# Shaping a minibinder against a bacterial GntR family transcriptional regulator

The target, a bacterial GntR family transcriptional regulator: MSTNDDTLAALRIETPPITLREIALQRMRRAIISGLFGPGTRLVERTLCDHLGVSRSVIREVIRHMEAEGLVEMLPKHGPIVAPLEWDVARQIYDIRAALETTAVADCARVANDEVKAELRKALDELDQTSRQNSPLGILDATTDFYRVIFHTGGHTIAWEIVERLNSRISRLRVMTLSTANRTVSGPAQIREIFTGIENNNPEAAAAACRAHIAAATTIAEGILANK

The starting binder, 85 residues long: MTKKEKFEFMKFVLDSGFDIAKNKSDKQFDEAMIAVLKQFKEKFPDIDDDFLMSLYFAFHKVKDKPVDEGKKEMKEFLKKLIKKQ

Co-folded model of the target and the binder:
Amino acid sequence: MSTNDDTLAALRIETPPITLREIALQRMRRAIISGLFGPGTRLVERTLCDHLGVSRSVIREVIRHMEAEGLVEMLPKHGPIVAPLEWDVARQIYDIRAALETTAVADCARVANDEVKAELRKALDELDQTSRQNSPLGILDATTDFYRVIFHTGGHTIAWEIVERLNSRISRLRVMTLSTANRTVSGPAQIREIFTGIENNNPEAAAAACRAHIAAATTIAEGILANK
Amino acid sequence: MTKKEKFEFMKFVLDSGFDIAKNKSDKQFDEAMIAVLKQFKEKFPDIDDDFLMSLYFAFHKVKDKPVDEGKKEMKEFLKKLIKKQ
């Protein structure tokens, strides 16, 4: 062991602990997505600094990140607020999801091997657990894991980045949709139908199940937002 | 908040928050705490979001502490927070 190698190792930043920025971001995202902080809630920087115990520069970064995700909107007079979501915007997002997700599901069904199918089955076990717990946030996380495998299997990594960002913008609406009676059961059941298509290497069956799932979600979401 | 509302709030927070923390992963704790605070917001609709936000983060600060120490710290925090209201 040379002294030079030890000196260079000492200059490296070790694996850092989770930063206060990351902790603050995750907590704010969960509070907004769950509906604890509703649309139009003002996010006052000084108040957030006091509560989170972080610098003003950290809070500004957190707010900017949430704005980029569509969870926060900057108003000229009032500053950052929890973003409202209009049905016209949500409808367009669901349309894009239908196009991208049905393509990814079909391509995944064409190429899925036993290893991929086992990975998807593991994600479905997690989904079933969160469904039995009646946990909308858990269902969203498990559904994300399921689709991530599908998009990567089909070689759709760029589309996944788009879908993940769009899903963030409608995350609160998706939680509200899951809170509608029986949706914590019927939604996961439709995801399982998608898996059946993939398990059978049947691209058309998988895509049709995916389209039906998104259409059902769209109808419920319209009922929630169009009454406003 | 009225004196009765403050008392009910203090009791609700102390009883619920530490029961929630017991034997839960960070994700399970977060979801359970959010659910409790949403119920509280429905019961006391005049409470502002800054107060709820402070309470949410305070629970995260004390969740891993010994129960007696956590309750003492939360009680002191709540006194300061309610005084600001």
């Amino acid at each position: 062991m040379s002294t030079n190698d030890d000196t260079l190792a000492a200059l490296r930043i070790e694996t850092p602990p989770i930063t206060l920025r990351e902790i603050a971001l995750q907590r704010m995202r969960r509070a907004i997505i769950s509906g604890l902080f509703g649309p139009g809630t003002r996010l006052v920087e000084r108040t957030l600094c006091d509560h989170l115990g972080v610098s003003r520069s950290v809070i500004r970064e957190v707010i900017r990140h949430m704005e980029a995700e569509g969870l926060v909107e900057m108003l000229p007079k009032h500053g950052p607020i929890v973003a409202p979501l209009e049905w016209d915007v949500a409808r367009q997002i669901y349309d894009i999801r239908a196009a991208l997700e049905t393509t990814a599901v079909a391509d995944c069904a064409r190429v899925a091997n036993d290893e991929v199918k086992a990975e998807l089955r593991k994600a479905l076990d997690e989904l079933d657990q969160t469904s039995r717990q009646n946990s909308p946030l858990g269902i969203l996380d498990a559904t994300t894991d399921f689709y991530r495998v599908i998009f990567h299997t089909g070689g759709h990594t760029i589309a996944w980045e788009i879908v993940e960002r769009l899903n963030s913008r409608i995350s609160r609406l998706r939680v509200m949709t899951l809170s509608t009676a029986n949706r914590t059961v019927s939604g996961p059941a439709q995801i399982r139908e998608i898996f059946t298509g993939i398990e059978n290497n049947n691209p058309e069956a998988a895509a049709a199940a995916c389209r039906a799932h998104i259409a059902a979600a769209t109808t419920i979401a319209e009922g929630i937002l169009a009454n406003k | 908040m009225t004196k009765k509302e403050k008392f009910e709030f203090m009791k609700f927070v102390l009883d619920s928050g530490f029961d929630i923390a017991k034997n839960k992963s960070d994700k399970q704790f977060d979801e359970a705490m959010i659910a409790v605070l949403k119920q509280f917001k429905e019961k006391f609709p005049d409470i502002d979001d800054d107060f709820l936000m402070s309470l949410y983060f305070a629970f995260h600060k004390v969740k891993d502490k010994p129960v007696d120490e956590g309750k003492k710290e939360m009680k002191e925090f709540l006194k300061k927070l309610i005084k600001k209201q």

The site has a hydrophobic middle, formed by target M28, A31, L36, F37, L48 and L52, bordered by target R27, R30, H51 and D141. The binder meets it with helices 2 and 3. All structures and outcomes here are computed, with each mutation's effect judged from a modelled complex and never measured. Each step mutates the incumbent, the best binder design so far.

1. What happens with M53Q/Y56N/F57L, all on helix 3? The variant is predicted to bind more weakly, and the starting design stays. Binder M53, Y56 and F57 cover much of the hydrophobic middle, and Y56 also hydrogen-bonds to the backbone of target R27. Smaller or more polar side chains probably cover it less well, though the variant cannot be placed reliably enough to read its contacts.

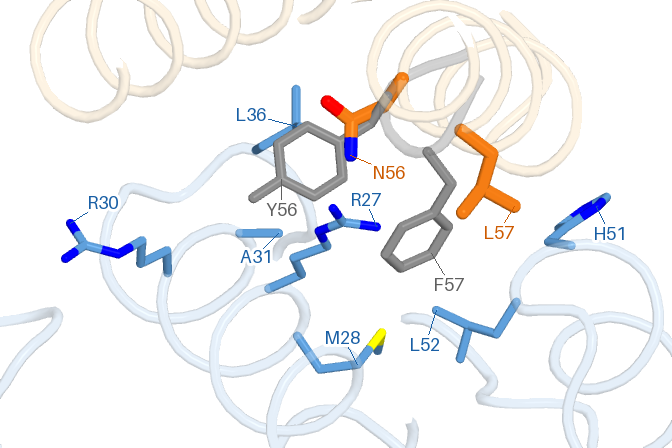
Y56N and F57L are laid onto the earlier pose near target R27, L36 and H51, with old side chains gray, new ones orange and target residues blue. Each close-up shows one of several predicted models, with close polar atoms joined by dashes; the text goes by what most predictions agree on, which may be fewer bonds.

2. How does K38L/D50Q fare? It is a far better predicted binder and becomes the incumbent. On helix 2, L38 trades lysine's hydrogen bond to the target S34 backbone for packing there, still touching target L36. On helix 3, Q50 hydrogen-bonds to the backbone of target R42, a residue the shorter aspartate only grazes. Either the nonpolar packing or the longer reach could explain the gain.

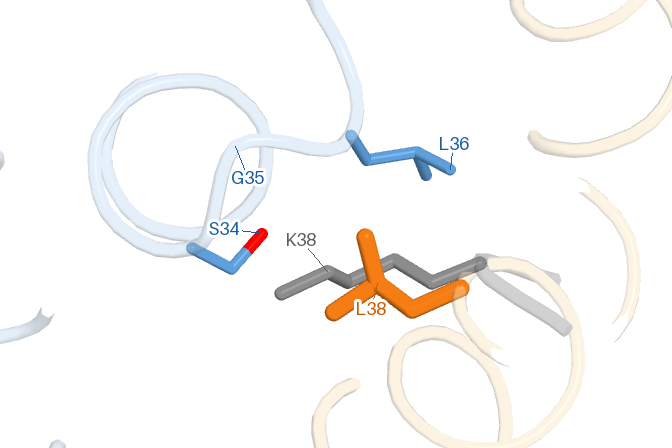
K38L is shown beside target S34, G35 and L36.

3. What about D26E/F57L/E69Q? Predicted binding is weaker, so these mutations are dropped. Binder E26 keeps a salt bridge to target R27 and adds one to target R30, while position 69 makes no lasting contact. But L57 loses the ring's contacts with target M28, F37 and L48, which plausibly outweighs the added charge pair.

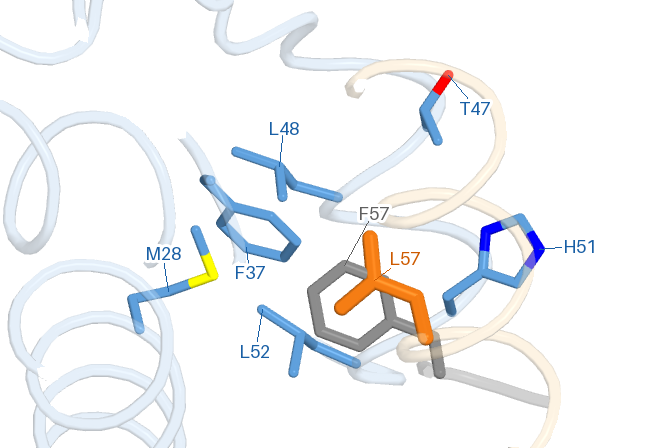
F57L is shown among target M28, F37, L48, H51 and L52.

4. Where does S54A/Y56F/H60Y leave us? Predicted binding is about the same, and the incumbent stays. Binder position 54 only brushes target H51 either way, F56 still lies against target A31 and L36, and Y60 rests on target R27 as histidine does. Keeping rings at 56 and 60 seems to preserve most of the packing.

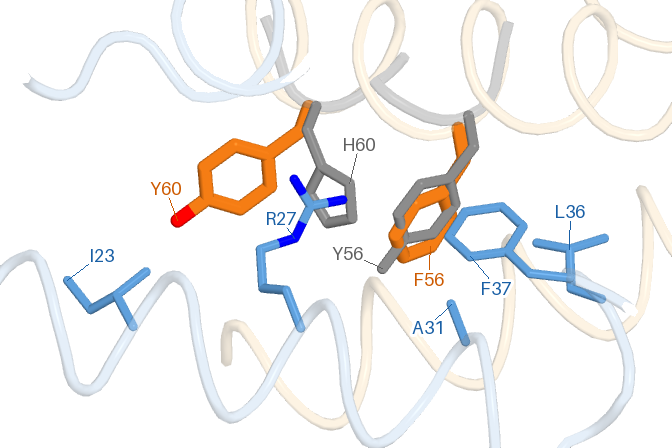
Y56F and H60Y appear with target R27, A31 and L36.

5. What would you expect from F9Y/E31D/S54A? This design is predicted to bind more tightly and takes over. Binder D31 gains a salt bridge with target R30 as binder D30 loses its own, and like glutamate it sits near the negative target D141. Binder M53 gains packing against target H51, while Y9 and A54 have little or no contact. With the salt bridge from binder D26 to target R27 also gone, no single cause stands out.

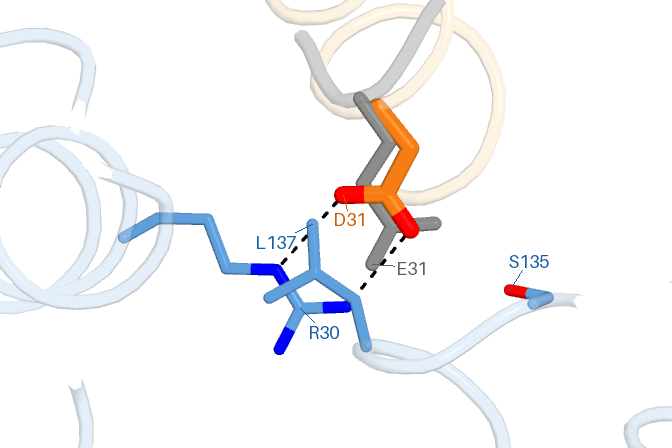
E31D is shown near target R30, S135 and L137.

6. And if we make Q50L/A54L/Y56F? The result is a far poorer predicted binder, and it is set aside. The leucines touch target T47 and H51, but the hydrogen bonds from binder 50, 56 and 61 to the backbones of target R42, R27 and D50 disappear. Since Y56F is tolerated in the company it has in step 4, suspicion falls on the leucines or on the combination.

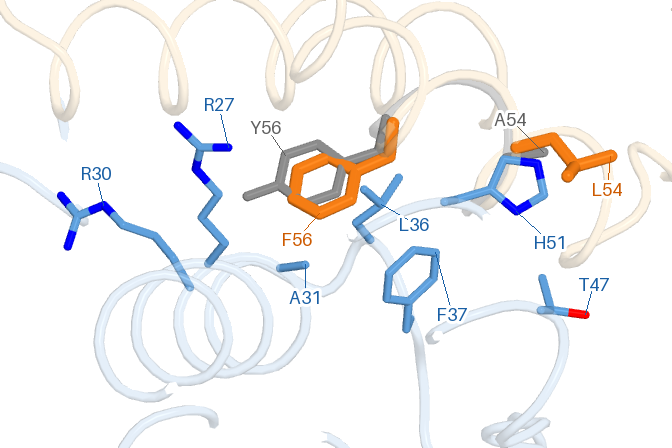
Y56F and A54L appear with target R27, L36, F37 and H51.

7. What does K27I/Y56R/F57Y do? It is predicted to bind far more weakly, and the incumbent holds. Binder I27 touches target Q26 but cannot keep lysine's salt bridge to target D141. Binder R56 retains the backbone hydrogen bond to target R27 yet leaves target A31, L36 and F37, and binder Y57 loses target M28 and F37. Added charge and polarity probably suit this hydrophobic patch badly.

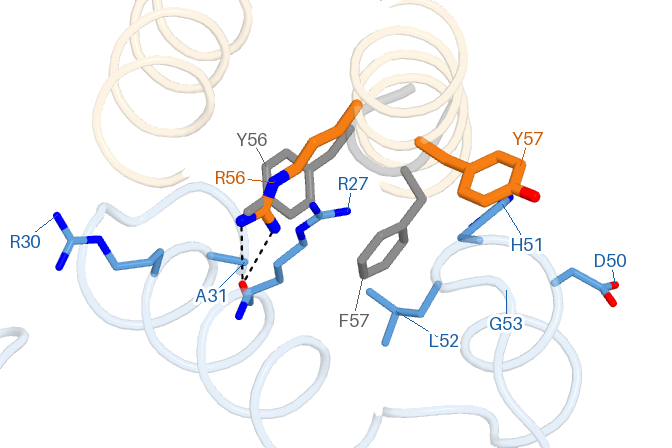
F57Y and Y56R are drawn with target R27, A31, H51 and L52.

8. How about L37Y/K41H/K63D? This is a much poorer predicted binder and is discarded. In the incumbent, L37 leans on target L36, K41 hydrogen-bonds to the backbone of target G35 and L36, and K63 has no stable contact. Histidine may be too short to replace that lysine, but the variant's placement is too uncertain to tell.

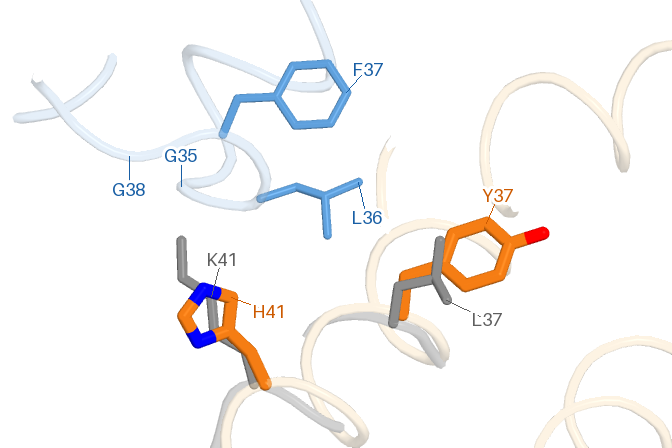
K41H and L37Y are shown by the target loop from G35 to G38.

9. What follows from I47V/L52I? Predicted binding is essentially unchanged, so we keep the incumbent. Binder position 47 lies in a loop without a persistent target contact, and I52 meets target L36 as leucine does. One branched hydrophobic side chain apparently stands in for another.

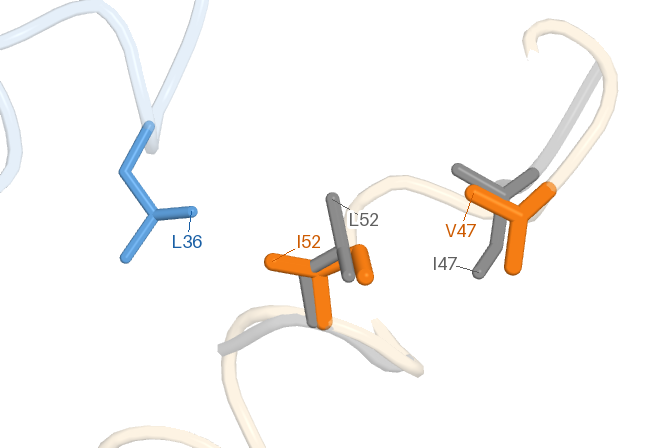
L52I and I47V are shown with target L36.

10. What do you make of V13M/N23G/H60F? It is predicted to bind more tightly, and all three mutations carry forward. Binder F60, like histidine, lies against target R27, and a phenyl ring may suit arginine's long stem and flat charged end. Positions 13 and 23 have no steady contact but could influence the binder's fold. The contacts do not settle which change matters.

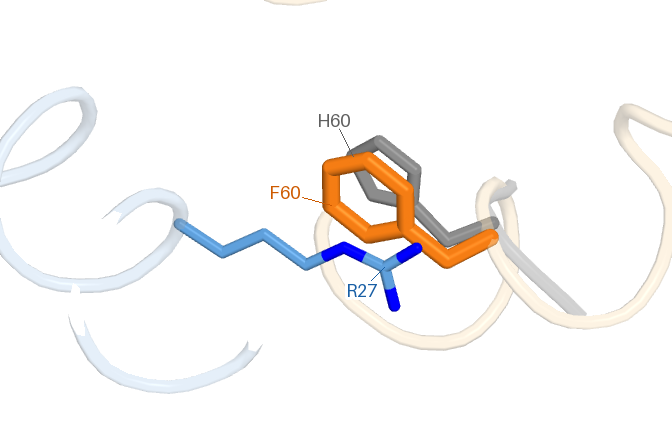
H60F is shown beside target R27.

11. What is the effect of F18L/V36A? The variant is a poorer predicted binder and is not kept. Neither position, on binder helices 1 and 2, engages the target before or after, yet binder M53 loses its packing against target H51. Both side chains shrink, so one possibility is looser support behind the binding face.

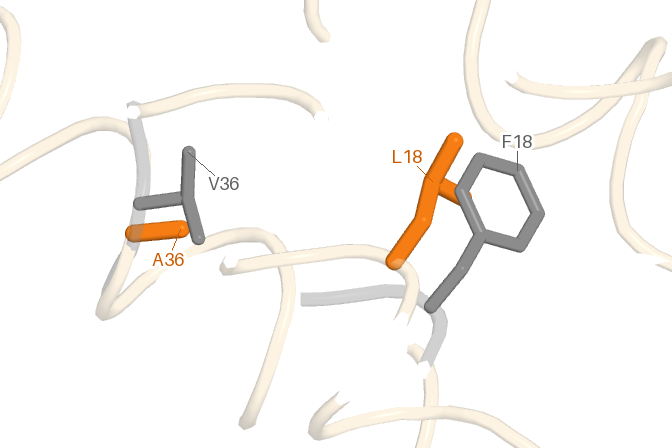
F18L and V36A are shown, with no target residue near enough to draw.

12. And I20M/Q39E? It is predicted to bind more weakly, leaving the incumbent in place. Again neither position holds a target contact, although the hydrogen bond from binder Q50 to the target R42 backbone vanishes. The effect looks indirect, and the contacts do not reveal its route.

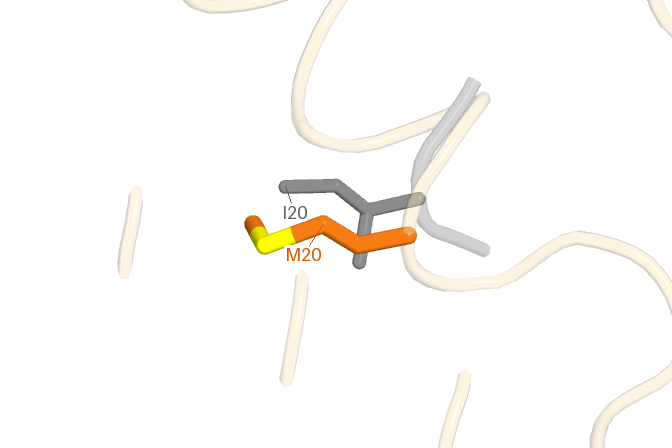
I20M is shown, with no target residue close enough to include.

13. Where does K27G/L37Y take us? It gives a poorer predicted binder, so the incumbent remains. Binder Y37 keeps leucine's contact with target L36, but glycine removes the salt bridge to target D141, and binder Q50 again loses its hydrogen bond. The missing charge pair is a reasonable suspect, as is glycine's tendency to destabilize a helix.

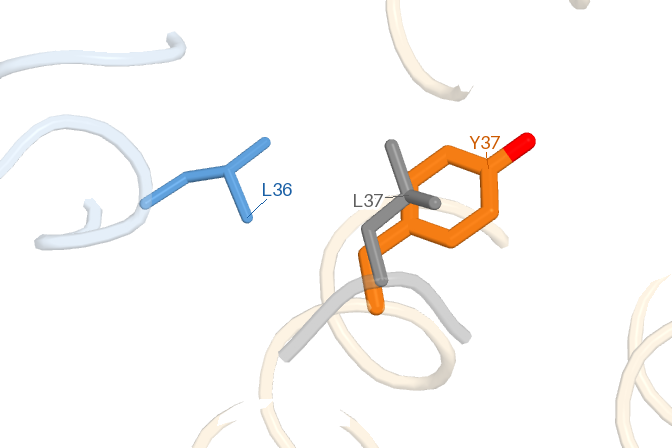
L37Y is shown next to target L36.

14. How does L38M/Q50Y/F57W turn out? Predicted binding is weaker, and the mutations are dropped. Binder M38 adds target G35, Y50 adds packing and a hydrogen bond to the target V44 backbone, and W57 reaches target L20, I23 and A24. However, the binder shifts, position 57 leaves target M28, F37 and L48, and binder Y56 loses its hydrogen bond to target R27. Larger rings seem to find new contacts at the expense of the existing fit.

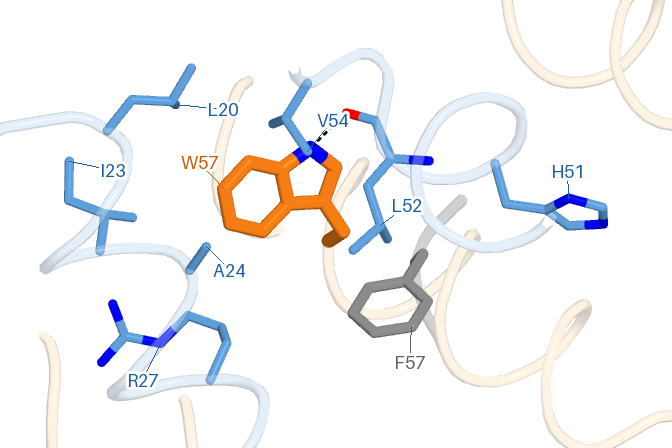
F57W is drawn among target L20, I23, A24, R27 and L52.

15. What comes of K27H/L52E/F60Q? The design is predicted to bind much more weakly, and the incumbent stands. Binder H27 touches target L137 and G138 but exchanges the salt bridge to target D141 for a hydrogen bond. Binder E52 nearly loses target L36, while Q60 stays against target R27 and adds a hydrogen bond. A charge beside the target's leucine may be costly, though any of the three could contribute.

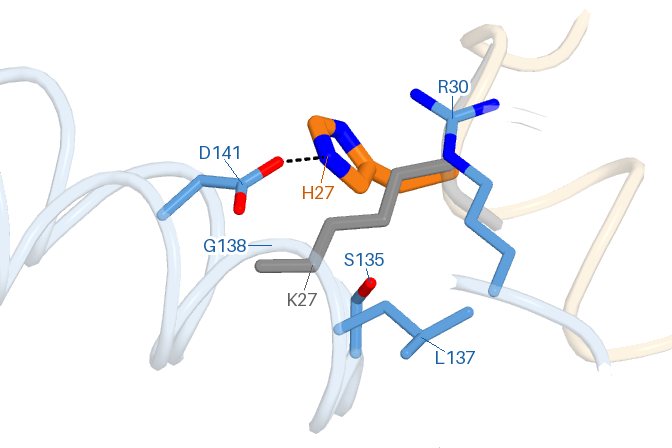
K27H is shown near target L137, G138 and D141, with the old binder laid onto the new pose.

16. What happens with F57L/K61E? It is a far poorer predicted binder and goes no further. Binder L57 holds target L48 and L52 but gives up target M28, F37 and H51. Binder E61 scarcely reaches target H51, where lysine packs. The drop exceeds that in step 3, perhaps because glutamate brings a negative charge near target D50, though the backgrounds differ.

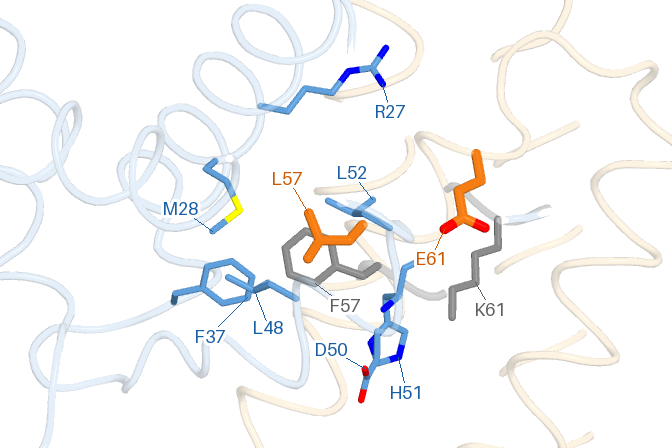
F57L and K61E appear with target M28, F37, D50 and H51.

17. How would you judge K27Q/L52K/A54F? It is predicted to bind far more weakly and is set aside. No dependable arrangement of the complex emerges, so we can reason only from the incumbent. The mutations remove the charge that pairs with target D141, put a charge where leucine meets target L36, and add bulk near target H51.

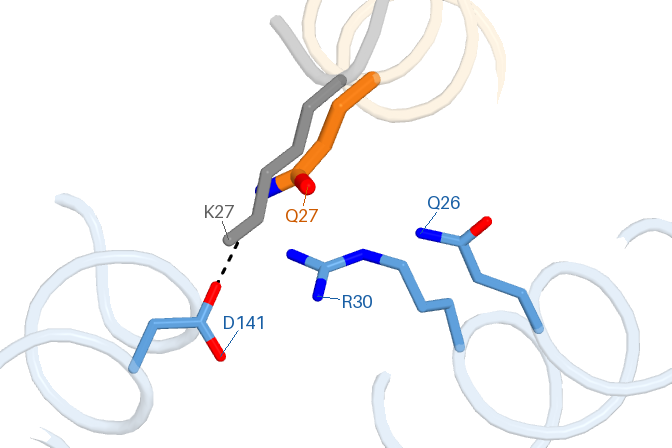
K27Q is shown with target Q26, R30 and D141.

18. What about F40I/F57L/D68E? The variant is a poorer predicted binder, and the incumbent stays. Binder positions 40 and 68 make no sustained target contact, while L57 loses target M28 and F37. New polar contacts, from binder D30 to target R27 and from binder D49 to the target G38 backbone, apparently do not compensate.

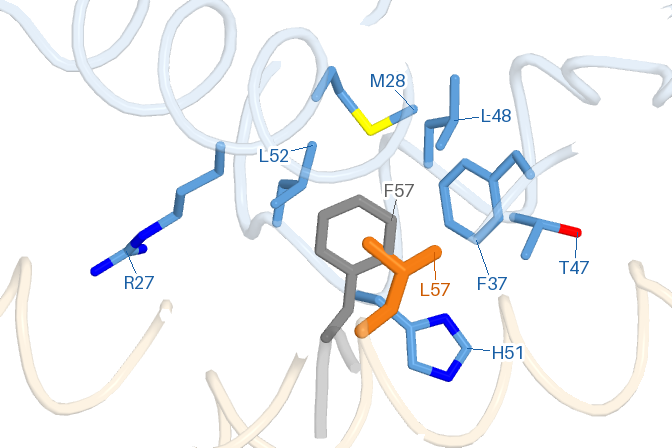
F57L is drawn with target M28, F37, L48 and L52.

The best design is the one from step 10, a far better predicted binder than the start, with a confidently modelled interface. It carries F9Y/V13M/N23G/E31D/K38L/D50Q/S54A/H60F.

Its sequence is: MTKKEKFEYMKFMLDSGFDIAKGKSDKQFDDAMIAVLLQFKEKFPDIDDQFLMALYFAFFKVKDKPVDEGKKEMKEFLKKLIKKQ

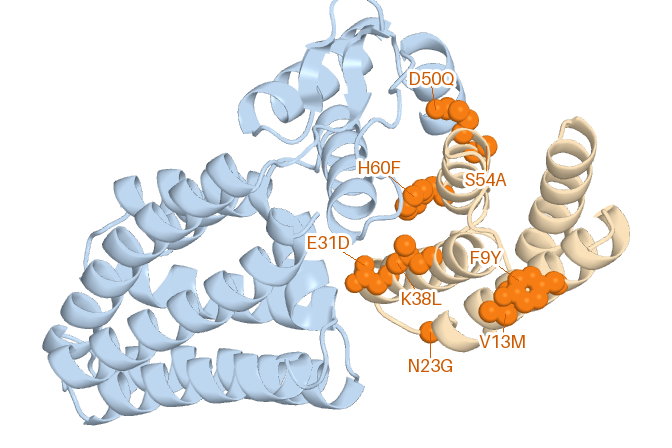
The whole final complex shows the target in pale blue, the binder in pale orange and the side chains that differ from the start as orange spheres.

So what does this target want? Every step changes several residues, so lessons about single positions are inferences. The predictions favor a hydrophobic center on binder helix 3: phenylalanine at 57 against target M28, F37, L48, H51 and L52, methionine at 53 beside it, tyrosine or possibly phenylalanine at 56, and a ring at 60 against target R27. Around target L36 they favor aliphatic side chains, with leucine at binder 37 and 38 and leucine or isoleucine at 52.

At the rim, the predictions favor polar side chains that reach specific partners. Binder K27 pairs with target D141, and binder D31 with target R30. Binder K41 and Q50 hydrogen-bond to the target loop's backbone, binder D49 does so to target T41, and binder K61 rests on target H51.

They disfavor designs that replace binder F57 with leucine, tyrosine or tryptophan, put a charge at 52 or 56, add bulk at 54, or give up the lysine at 27. Extra contacts elsewhere do not rescue predicted binding when the central packing is lost, and even positions off the interface, such as binder 18 and 36, are best left with their hydrophobic bulk.